Engineer: The target is 30S ribosomal protein S3Ae from Candidatus Woesearchaeota archaeon, a protein of the small ribosomal subunit, and the sequence here may be only one domain of it. The binder is a 64-residue minibinder.
Target sequence: MAVQSLQKKGRKKWYTISSTSHFKEKSLGETMAYEPENLIGRTVNVSMSNLTGNLRMQNVRINFKIKEVKDNTAFTEIVGYEVSPSHVRRIVRAGRDRVDVSLLKKTKDGVKVRVKPLLLTRFNTHKSARRDLKKKCEEFFDKLLKNLDYTTFVSELISNKVHVEMKQFLNKTYPLGGVEIRAMKKIEK
Starting binder: DSEELAEAMKEEAKKIYKENGTINLLEFFSSFYDLADEYGVNDYEEQQEKASELLEFLEELEKQ

In silico complex, binder last:
């Protein structure tokens, strides 16, 4: 392959990056590539505030991965959800215990996900209570994900339905001040 | 005031359901969080309490 033939490659073309149906296929911007195949696997990280137009949602970022290209549009899937570290620091207060959980689970349709719930107790707790909360948190996600496809799980995650249901479930074990999903990541294989 | 916010959101939910027969949860709660500061509901835990109340209301509304 000569250097001359590489320089004679056609022009890069513009492609519009589309979000998912969760966000009504809102444009995530544009990108350039020589061939559409070169776009597959690229990621775009976008604030929820940009996706929804709601400035109050800037604490959450969504990671999109291009999965296919048709014509001039690169279609994506959601592969990540993340809460800003500054928001996490702001909600953790003295007089409360922070319980970090990390779970690897499969959705009903077989998609592996890493979920990192963050539990904030209403008062300082004993070690055994924190251990019980972790166990019950895992039980919650086991029940939840057995009944949801990945796409639906993401819908419930971004609407905060997961947070509400998790808090309701775990409050039976120990009073919580709040719950958060610090991160979710689709595990690809 | 959190009660005023909750009542406003419940009335909005009834209107949306009457007109469309369904409610988009992301859009609904996006509106809730957008308005929360205006109604003085800017505490994280208070927002979560009201979100739980609203989710229960939406679920009851769908059962009708």
């Amino acid at each position: 392959m000569a250097v001359q033939s590489l320089q004679k490659k056609g022009r890069k073309k513009w492609y519009t990056i589309s979000s998912t149906s969760h966000f009504k296929e809102k444009s995530l911007g544009e990108t350039m590539a020589y061939e559409p195949e070169n776009l597959i696997g690229r990621t775009v990280n976008v604030s929820m505030s940009n996706l929804t137009g709601n400035l109050r949602m800037q604490n959450v970022r969504i990671n999109f991965k291009i999965k296919e290209v048709k014509d001039n549009t690169a279609f994506t899937e959601i592969v990540g959800y993340e809460v800003s570290p500054s928001h996490v620091r702001r909600i953790v207060r003295a007089g409360r215990d922070r319980v970090d959980v990390s779970l690897l689970k499969k959705t009903k349709d077989g998609v592996k996900v890493r979920v990192k719930p963050l539990l904030l107790t209403r008062f300082n707790t004993h070690k055994s209570a924190r251990r019980d909360l972790k166990k019950k948190c895992e039980e919650f996600f086991d029940k939840l994900l057995k009944n949801l496809d990945y796409t639906t799980f993401v819908s419930e995650l971004i609407s905060n339905k997961v947070h509400v249901e998790m808090k309701q479930f775990l409050n039976k074990t120990y009073p919580l001040g709040g719950v958060e999903i610090r991160a979710m990541k689709k595990i690809e294989k | 005031d959190s009660e005023e916010l909750a009542e406003a959101m419940k009335e909005e939910a009834k209107k949306i359901y009457k007109e469309n027969g369904t409610i988009n949860l992301l859009e609904f709660f996006s509106s809730f969080y957008d308005l929360a500061d205006e109604y003085g509901v800017n505490d994280y835990e208070e927002q979560q309490e009201k979100a739980s109340e609203l989710l229960e209301f939406l679920e009851e509304l769908e059962k009708q």
What does the site look like?

Analyst: It combines helices, strands and loops, and it is strongly basic: Lys24, Arg56, Arg93, Arg96, Arg122, Lys161 and Lys167 all belong to it. Between the charges lie greasy residues such as Ile91, Ile158 and Val164, and polar ones such as Asn54, Asn160 and Gln168. Every structure and every binding outcome we discuss comes from a structure prediction model; none is a measurement. The starting binder has no confidently predicted placement, so what its residues touch is unknown.

Engineer: Take L26Q/S52T first, with Leu26 on the binder's second helix and Ser52 on its third.

Analyst: Neither old residue has a known contact. The variant is predicted to impair binding, and its own placement is also uncertain. Swapping greasy Leu26 for a polar amide may be costly, but the two edits came together, so neither can be blamed alone. The working design stays as it was.

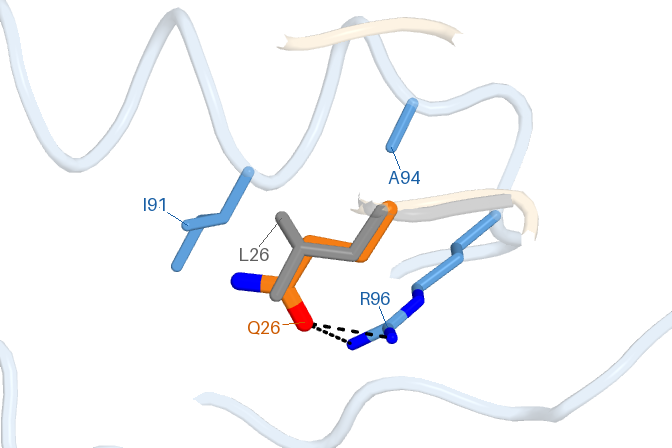
Close-up of L26Q, old side chain gray and new one orange, with the target's Ile91, Ala94 and Arg96 in blue. Throughout, dashed lines are the polar contacts of just the one model drawn; some don't hold up in repeat predictions, and the text doesn't count them.

Engineer: And L25E, next door on helix 2?

Analyst: Leu25 has no established partner. Binding is predicted to be impaired, again without a reliable placement to inspect. Perhaps a charged side chain cannot do the job of a greasy one here. Leu25 remains.

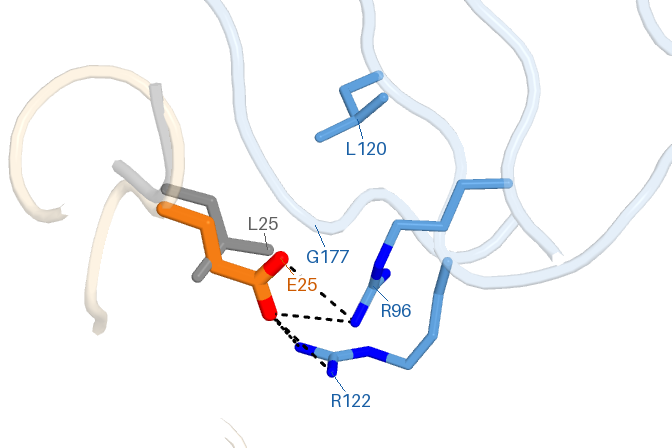
Close-up of L25E, with target residues Arg96, Leu120, Arg122 and Gly177.

Engineer: F29T, one helical turn further along?

Analyst: What Phe29 touches is unresolved. This variant too is predicted to impair binding, and the contacts of Thr29 are no clearer. Threonine is much smaller and has no aromatic ring, which is the likeliest loss. Phe29 is kept.

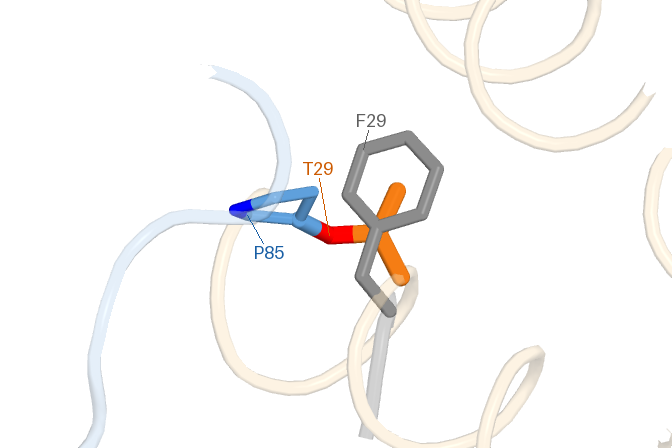
Close-up of F29T, with target residue Pro85.

Engineer: Q48E puts an acid on helix 3. The target is basic, so does that matter?

Analyst: Gln48's contacts are unknown at this stage. The edit is predicted to impair binding, and the model gives no dependable view of Glu48. Extra negative charge is evidently not enough by itself; the neutral amide may suit this spot better. Gln48 stays.

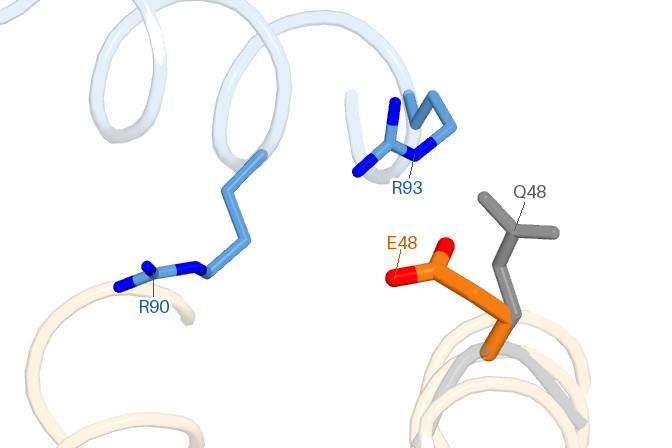
Close-up of Q48E, with target residues Arg90 and Arg93.

Engineer: D43F, then, in the loop before helix 3.

Analyst: Asp43 has no confirmed contact. Replacing it with phenylalanine is predicted to impair binding, with the new pose still unsettled. The edit removes a negative charge from a binder facing many arginines and lysines, a plausible cost. The working design keeps Asp43.

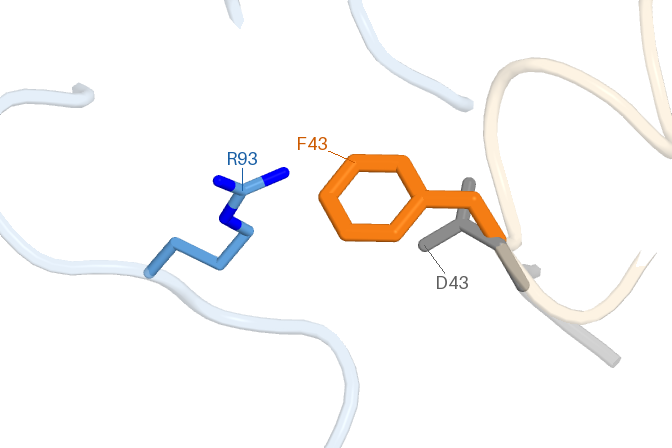
Close-up of D43F, with target residue Arg93.

Engineer: What about S52R, on its own this time?

Analyst: Ser52's surroundings can't be read from the starting prediction. The variant is predicted to impair binding, and Arg52 isn't placed reliably either. It brings both bulk and positive charge towards a basic target, and either could hurt. It is not carried forward.

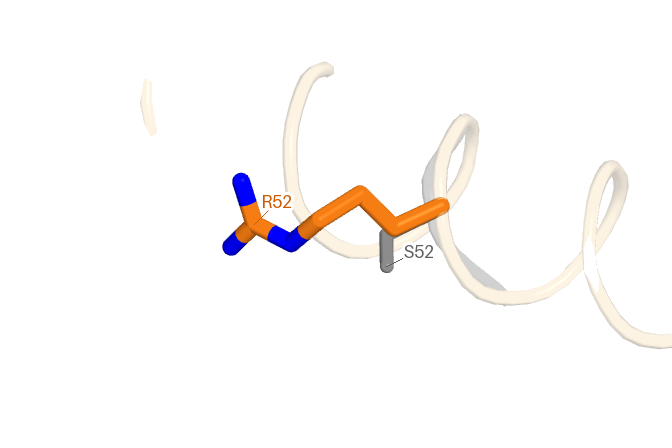
Close-up of S52R; no target residue is close enough to be drawn.

Engineer: S52E reverses that charge. Same position, same working design?

Analyst: Yes, with the same uncertainty about Ser52. Binding is again predicted to be impaired, and no firm contacts appear. Since arginine and glutamate both fare worse, charge alone doesn't explain the result; their shared greater size might. Ser52 remains.

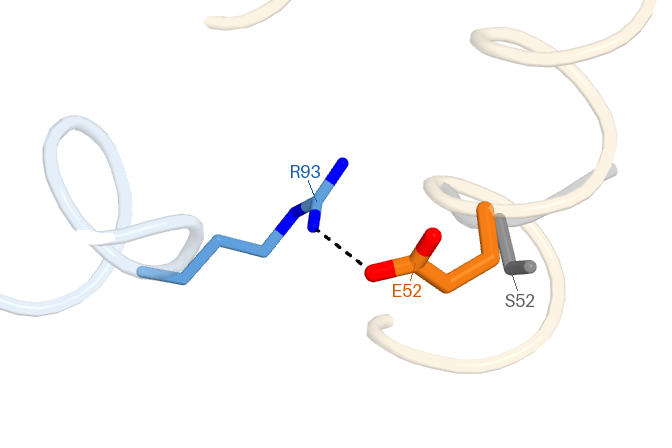
Close-up of S52E, with target residue Arg93.

Engineer: Next is a pair, E27M/Q47E, on helices 2 and 3.

Analyst: No contacts are known for Glu27 or Gln47. Together the edits are predicted to impair binding, without a trustworthy new pose. One acid is lost and another gained, so overall charge is unchanged; where the charge sits may matter, but the pair can't show which edit does the harm. Both are dropped.

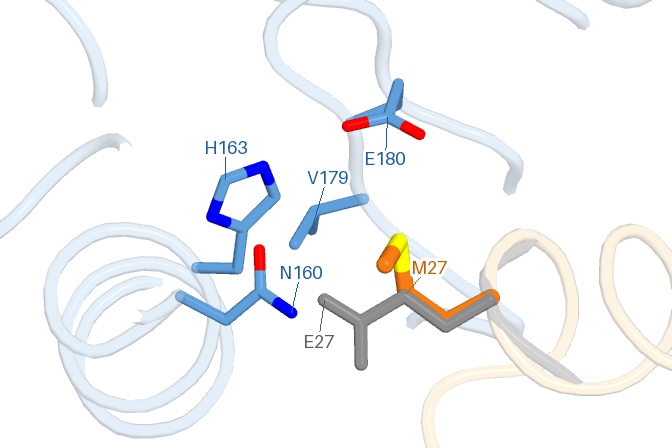
Close-up of E27M, with target residues Asn160, His163, Val179 and Glu180.

Engineer: D43T returns to the loop with something smaller than phenylalanine.

Analyst: Asp43's partner is still unidentified. This variant is also predicted to impair binding, and Thr43 has no reliable contacts. Phenylalanine and threonine differ greatly in size but both lack the acid, which makes lost negative charge the simplest inference. Asp43 stays.

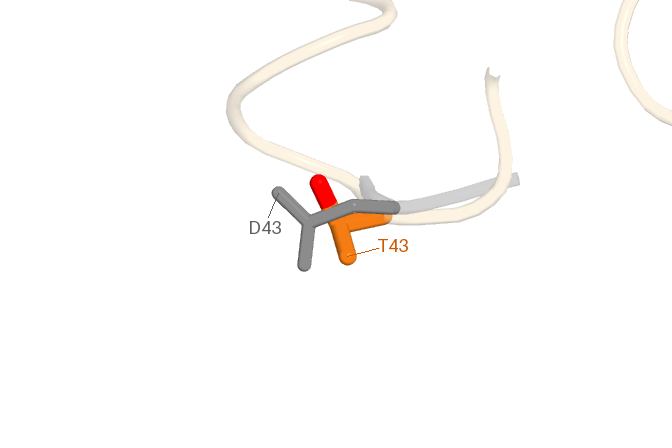
Close-up of D43T; no target residue is close enough to be drawn.

Engineer: E59D keeps the charge and only shortens the side chain, late in helix 3. Does that pass?

Analyst: Glu59 has no known contact. The edit is predicted to impair binding, and the new placement is no more certain. Nothing in the contacts explains it. Glu59 is retained.

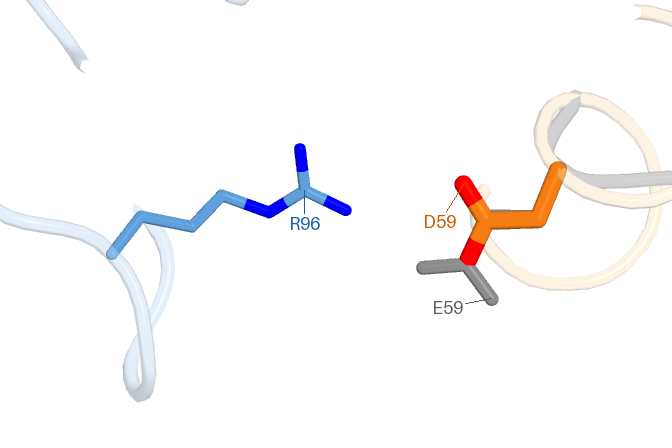
Close-up of E59D, with target residue Arg96.

Engineer: E45R, near the start of helix 3?

Analyst: Glu45's contacts are likewise undetermined. The variant is predicted to impair binding, with Arg45 not confidently placed. Turning an acid into a base beside a basic target probably invites repulsion. Glu45 is kept.

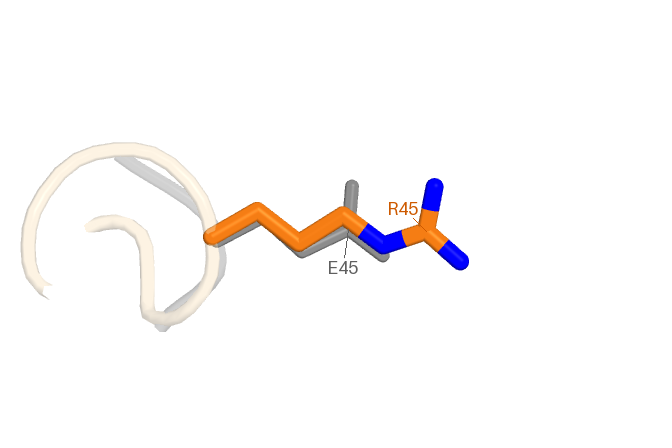
Close-up of E45R; no target residue is close enough to be drawn.

Engineer: L25F keeps position 25 greasy, unlike the glutamate.

Analyst: Leu25 still has no known partner. Even so, binding is predicted to be impaired, and the new contacts are unclear. With glutamate and phenylalanine both worse, the position may need leucine's size as well as its greasy character. Leu25 remains.

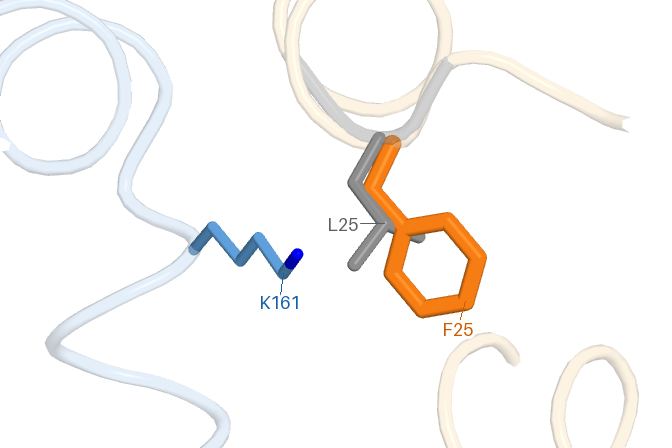
Close-up of L25F, with target residue Lys161.

Engineer: S30D, on helix 2?

Analyst: Ser30's role can't be seen yet. The edit is predicted to impair binding, and Asp30 has no dependable contacts. As with Q48E, adding an acid doesn't help merely because the target is basic. Ser30 stays.

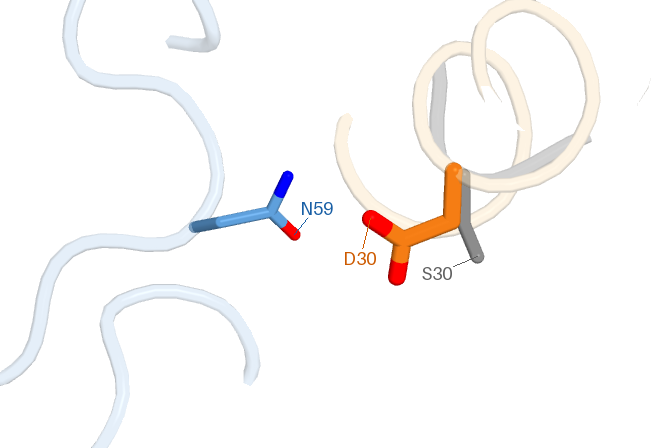
Close-up of S30D, with target residue Asn59.

Engineer: Y44L, at the start of helix 3, trades an aromatic ring for a smaller greasy side chain.

Analyst: Tyr44's contacts are unknown. This variant is predicted to improve binding. Leu44 now has a visible place, nestled against the target's Ile91 and Gly178. A compact, wholly nonpolar side chain plausibly suits that small greasy patch better than tyrosine. Y44L enters the working design.

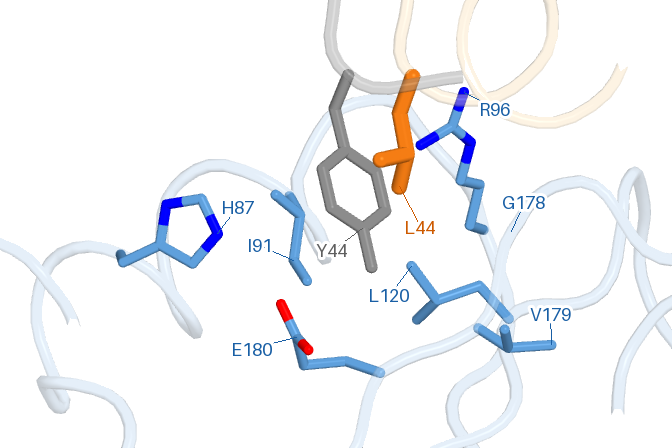
Close-up of Y44L, with target residues His87, Ile91, Arg96, Leu120, Gly178, Val179 and Glu180.

Engineer: With Leu44 in place, what does Y33Q/E62K do?

Analyst: Tyr33, on helix 2, rests against the target's Asn160, while Glu62, near the end of helix 3, has no lasting target contact. The pair is predicted to improve binding. Gln33 makes only slight contact with Asn54, Arg56 and Met57, and Lys62 still reaches nothing steadily. Elsewhere, the binder's Glu45 gains a salt bridge with Arg96, which may contribute. The credit can't be divided between the two edits, and both are carried forward.

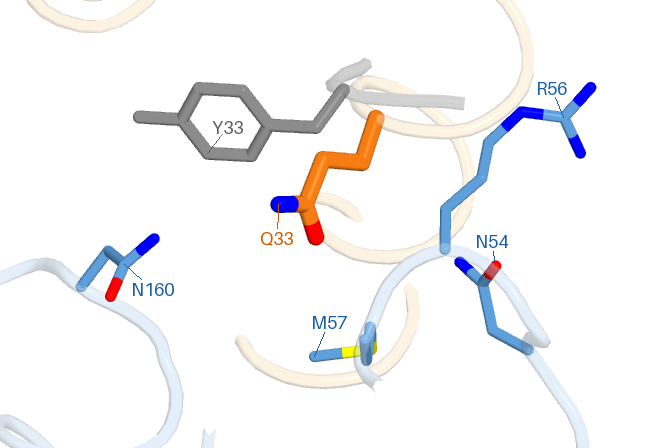
Close-up of Y33Q, with target residues Asn54, Arg56, Met57 and Asn160.

Engineer: L26I is a subtle one: same atoms, different branching.

Analyst: Leu26 lies against the target's Phe23, Thr52, Ile158 and Ser159. The variant is predicted to impair binding. Ile26 keeps Ile158 and Ser159 and meets His22, but loses Phe23 and Thr52; the binder's Ser52 also loses its packing on Gln168. Leucine's shape apparently fits this pocket better. Leu26 stays.

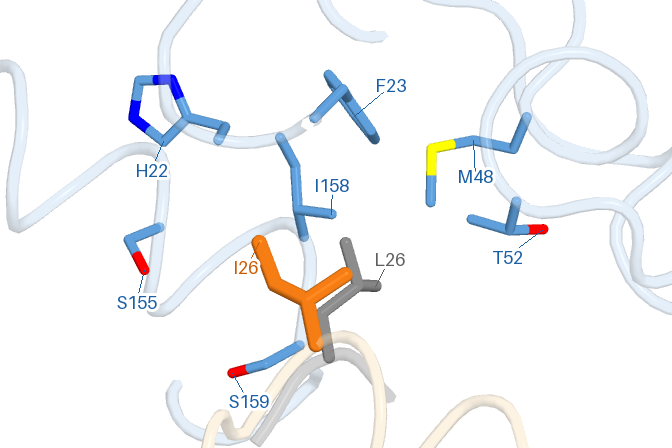
Close-up of L26I, with target residues His22, Phe23, Met48, Thr52, Ser155, Ile158 and Ser159.

Engineer: F29Y adds just a hydroxyl group to the ring.

Analyst: Phe29 only grazes the target's Ser159. The edit is predicted to improve binding. Tyr29 settles against Met57, Ser159 and Asn160. It keeps the ring that F29T removed and adds polarity, a reasonable match for a partly polar surface. F29Y joins the working design.

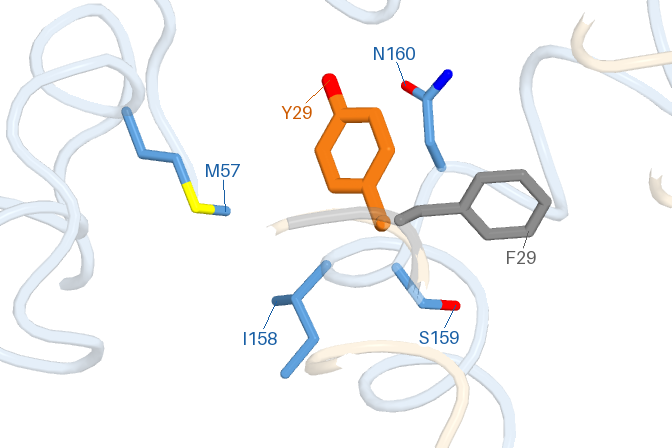
Close-up of F29Y, with target residues Met57, Ile158, Ser159 and Asn160.

Engineer: And Q47L, on helix 3?

Analyst: Gln47 has no steady contact with the target. The variant is predicted to leave binding about the same, and Leu47 makes no steady contact either, which fits a position away from the interface. The working design keeps Gln47.

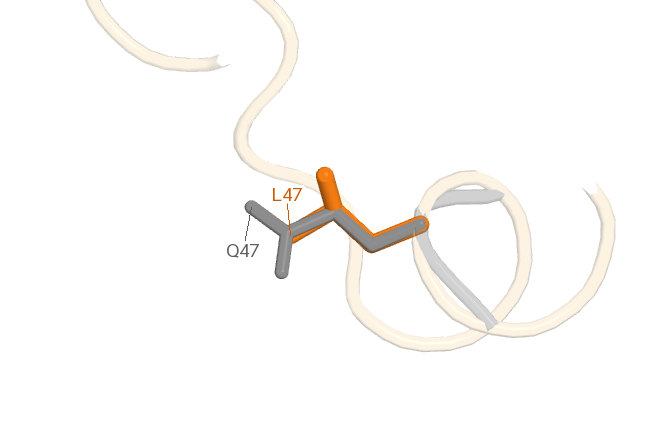
Close-up of Q47L; no target residue is close enough to be drawn.

Engineer: Where does that leave the best design?

Analyst: It is the starting binder plus Y44L, Y33Q/E62K and F29Y. It is predicted to bind far better than the start, with a confidently modelled interface.
Best design by prediction: DSEELAEAMKEEAKKIYKENGTINLLEFYSSFQDLADEYGVNDLEEQQEKASELLEFLEELKKQ

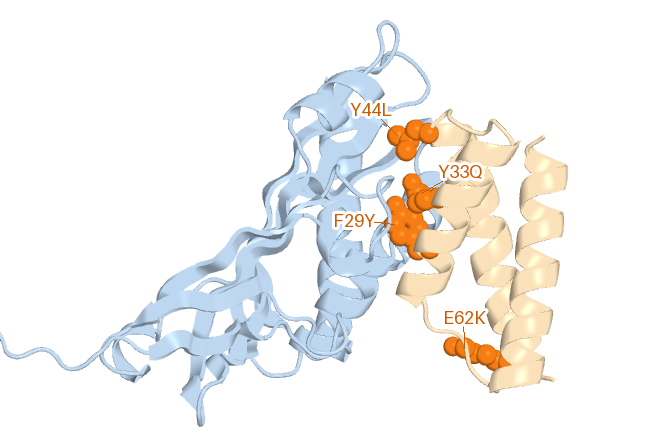
The whole final complex, target pale blue and binder pale orange, with the side chains that differ from the start as orange spheres.

Engineer: So what does this target want from a binder?

Analyst: The predictions favor three things. First, well-fitted greasy contacts: Leu26 against Phe23, Thr52 and Ile158, Leu44 on Ile91 and Gly178, and Leu55 on Lys161 and Val164. Position 29 favors an aromatic, with tyrosine ahead of phenylalanine and threonine worse.

Second, acids in the right places. In the final model Glu27 pairs with Lys24, Asp34 and Asp37 with Arg56, Asp43 with Arg93, and Glu45 with Arg96 and Arg122. Losing the acid at 43 or reversing it at 45 is predicted to hurt; at 27 the evidence is clouded by a companion edit.

Third, modest polar residues where they already fit. Ser30 hydrogen-bonds to Asn54, Ser52 to Gln168, and Gln48 to the backbone of Val179. Acids at any of these are predicted to impair binding, as is arginine at 52.

Avoid, then, scattering extra negative charge, enlarging Ser52, or changing Leu25, which matters in the predictions although it has no listed target contact. Glu59 sits near the target's Glu165, an apparent like-charge clash, yet shortening it to aspartate doesn't help, and no neutral residue has been tried there. Whether the design really binds remains unknown.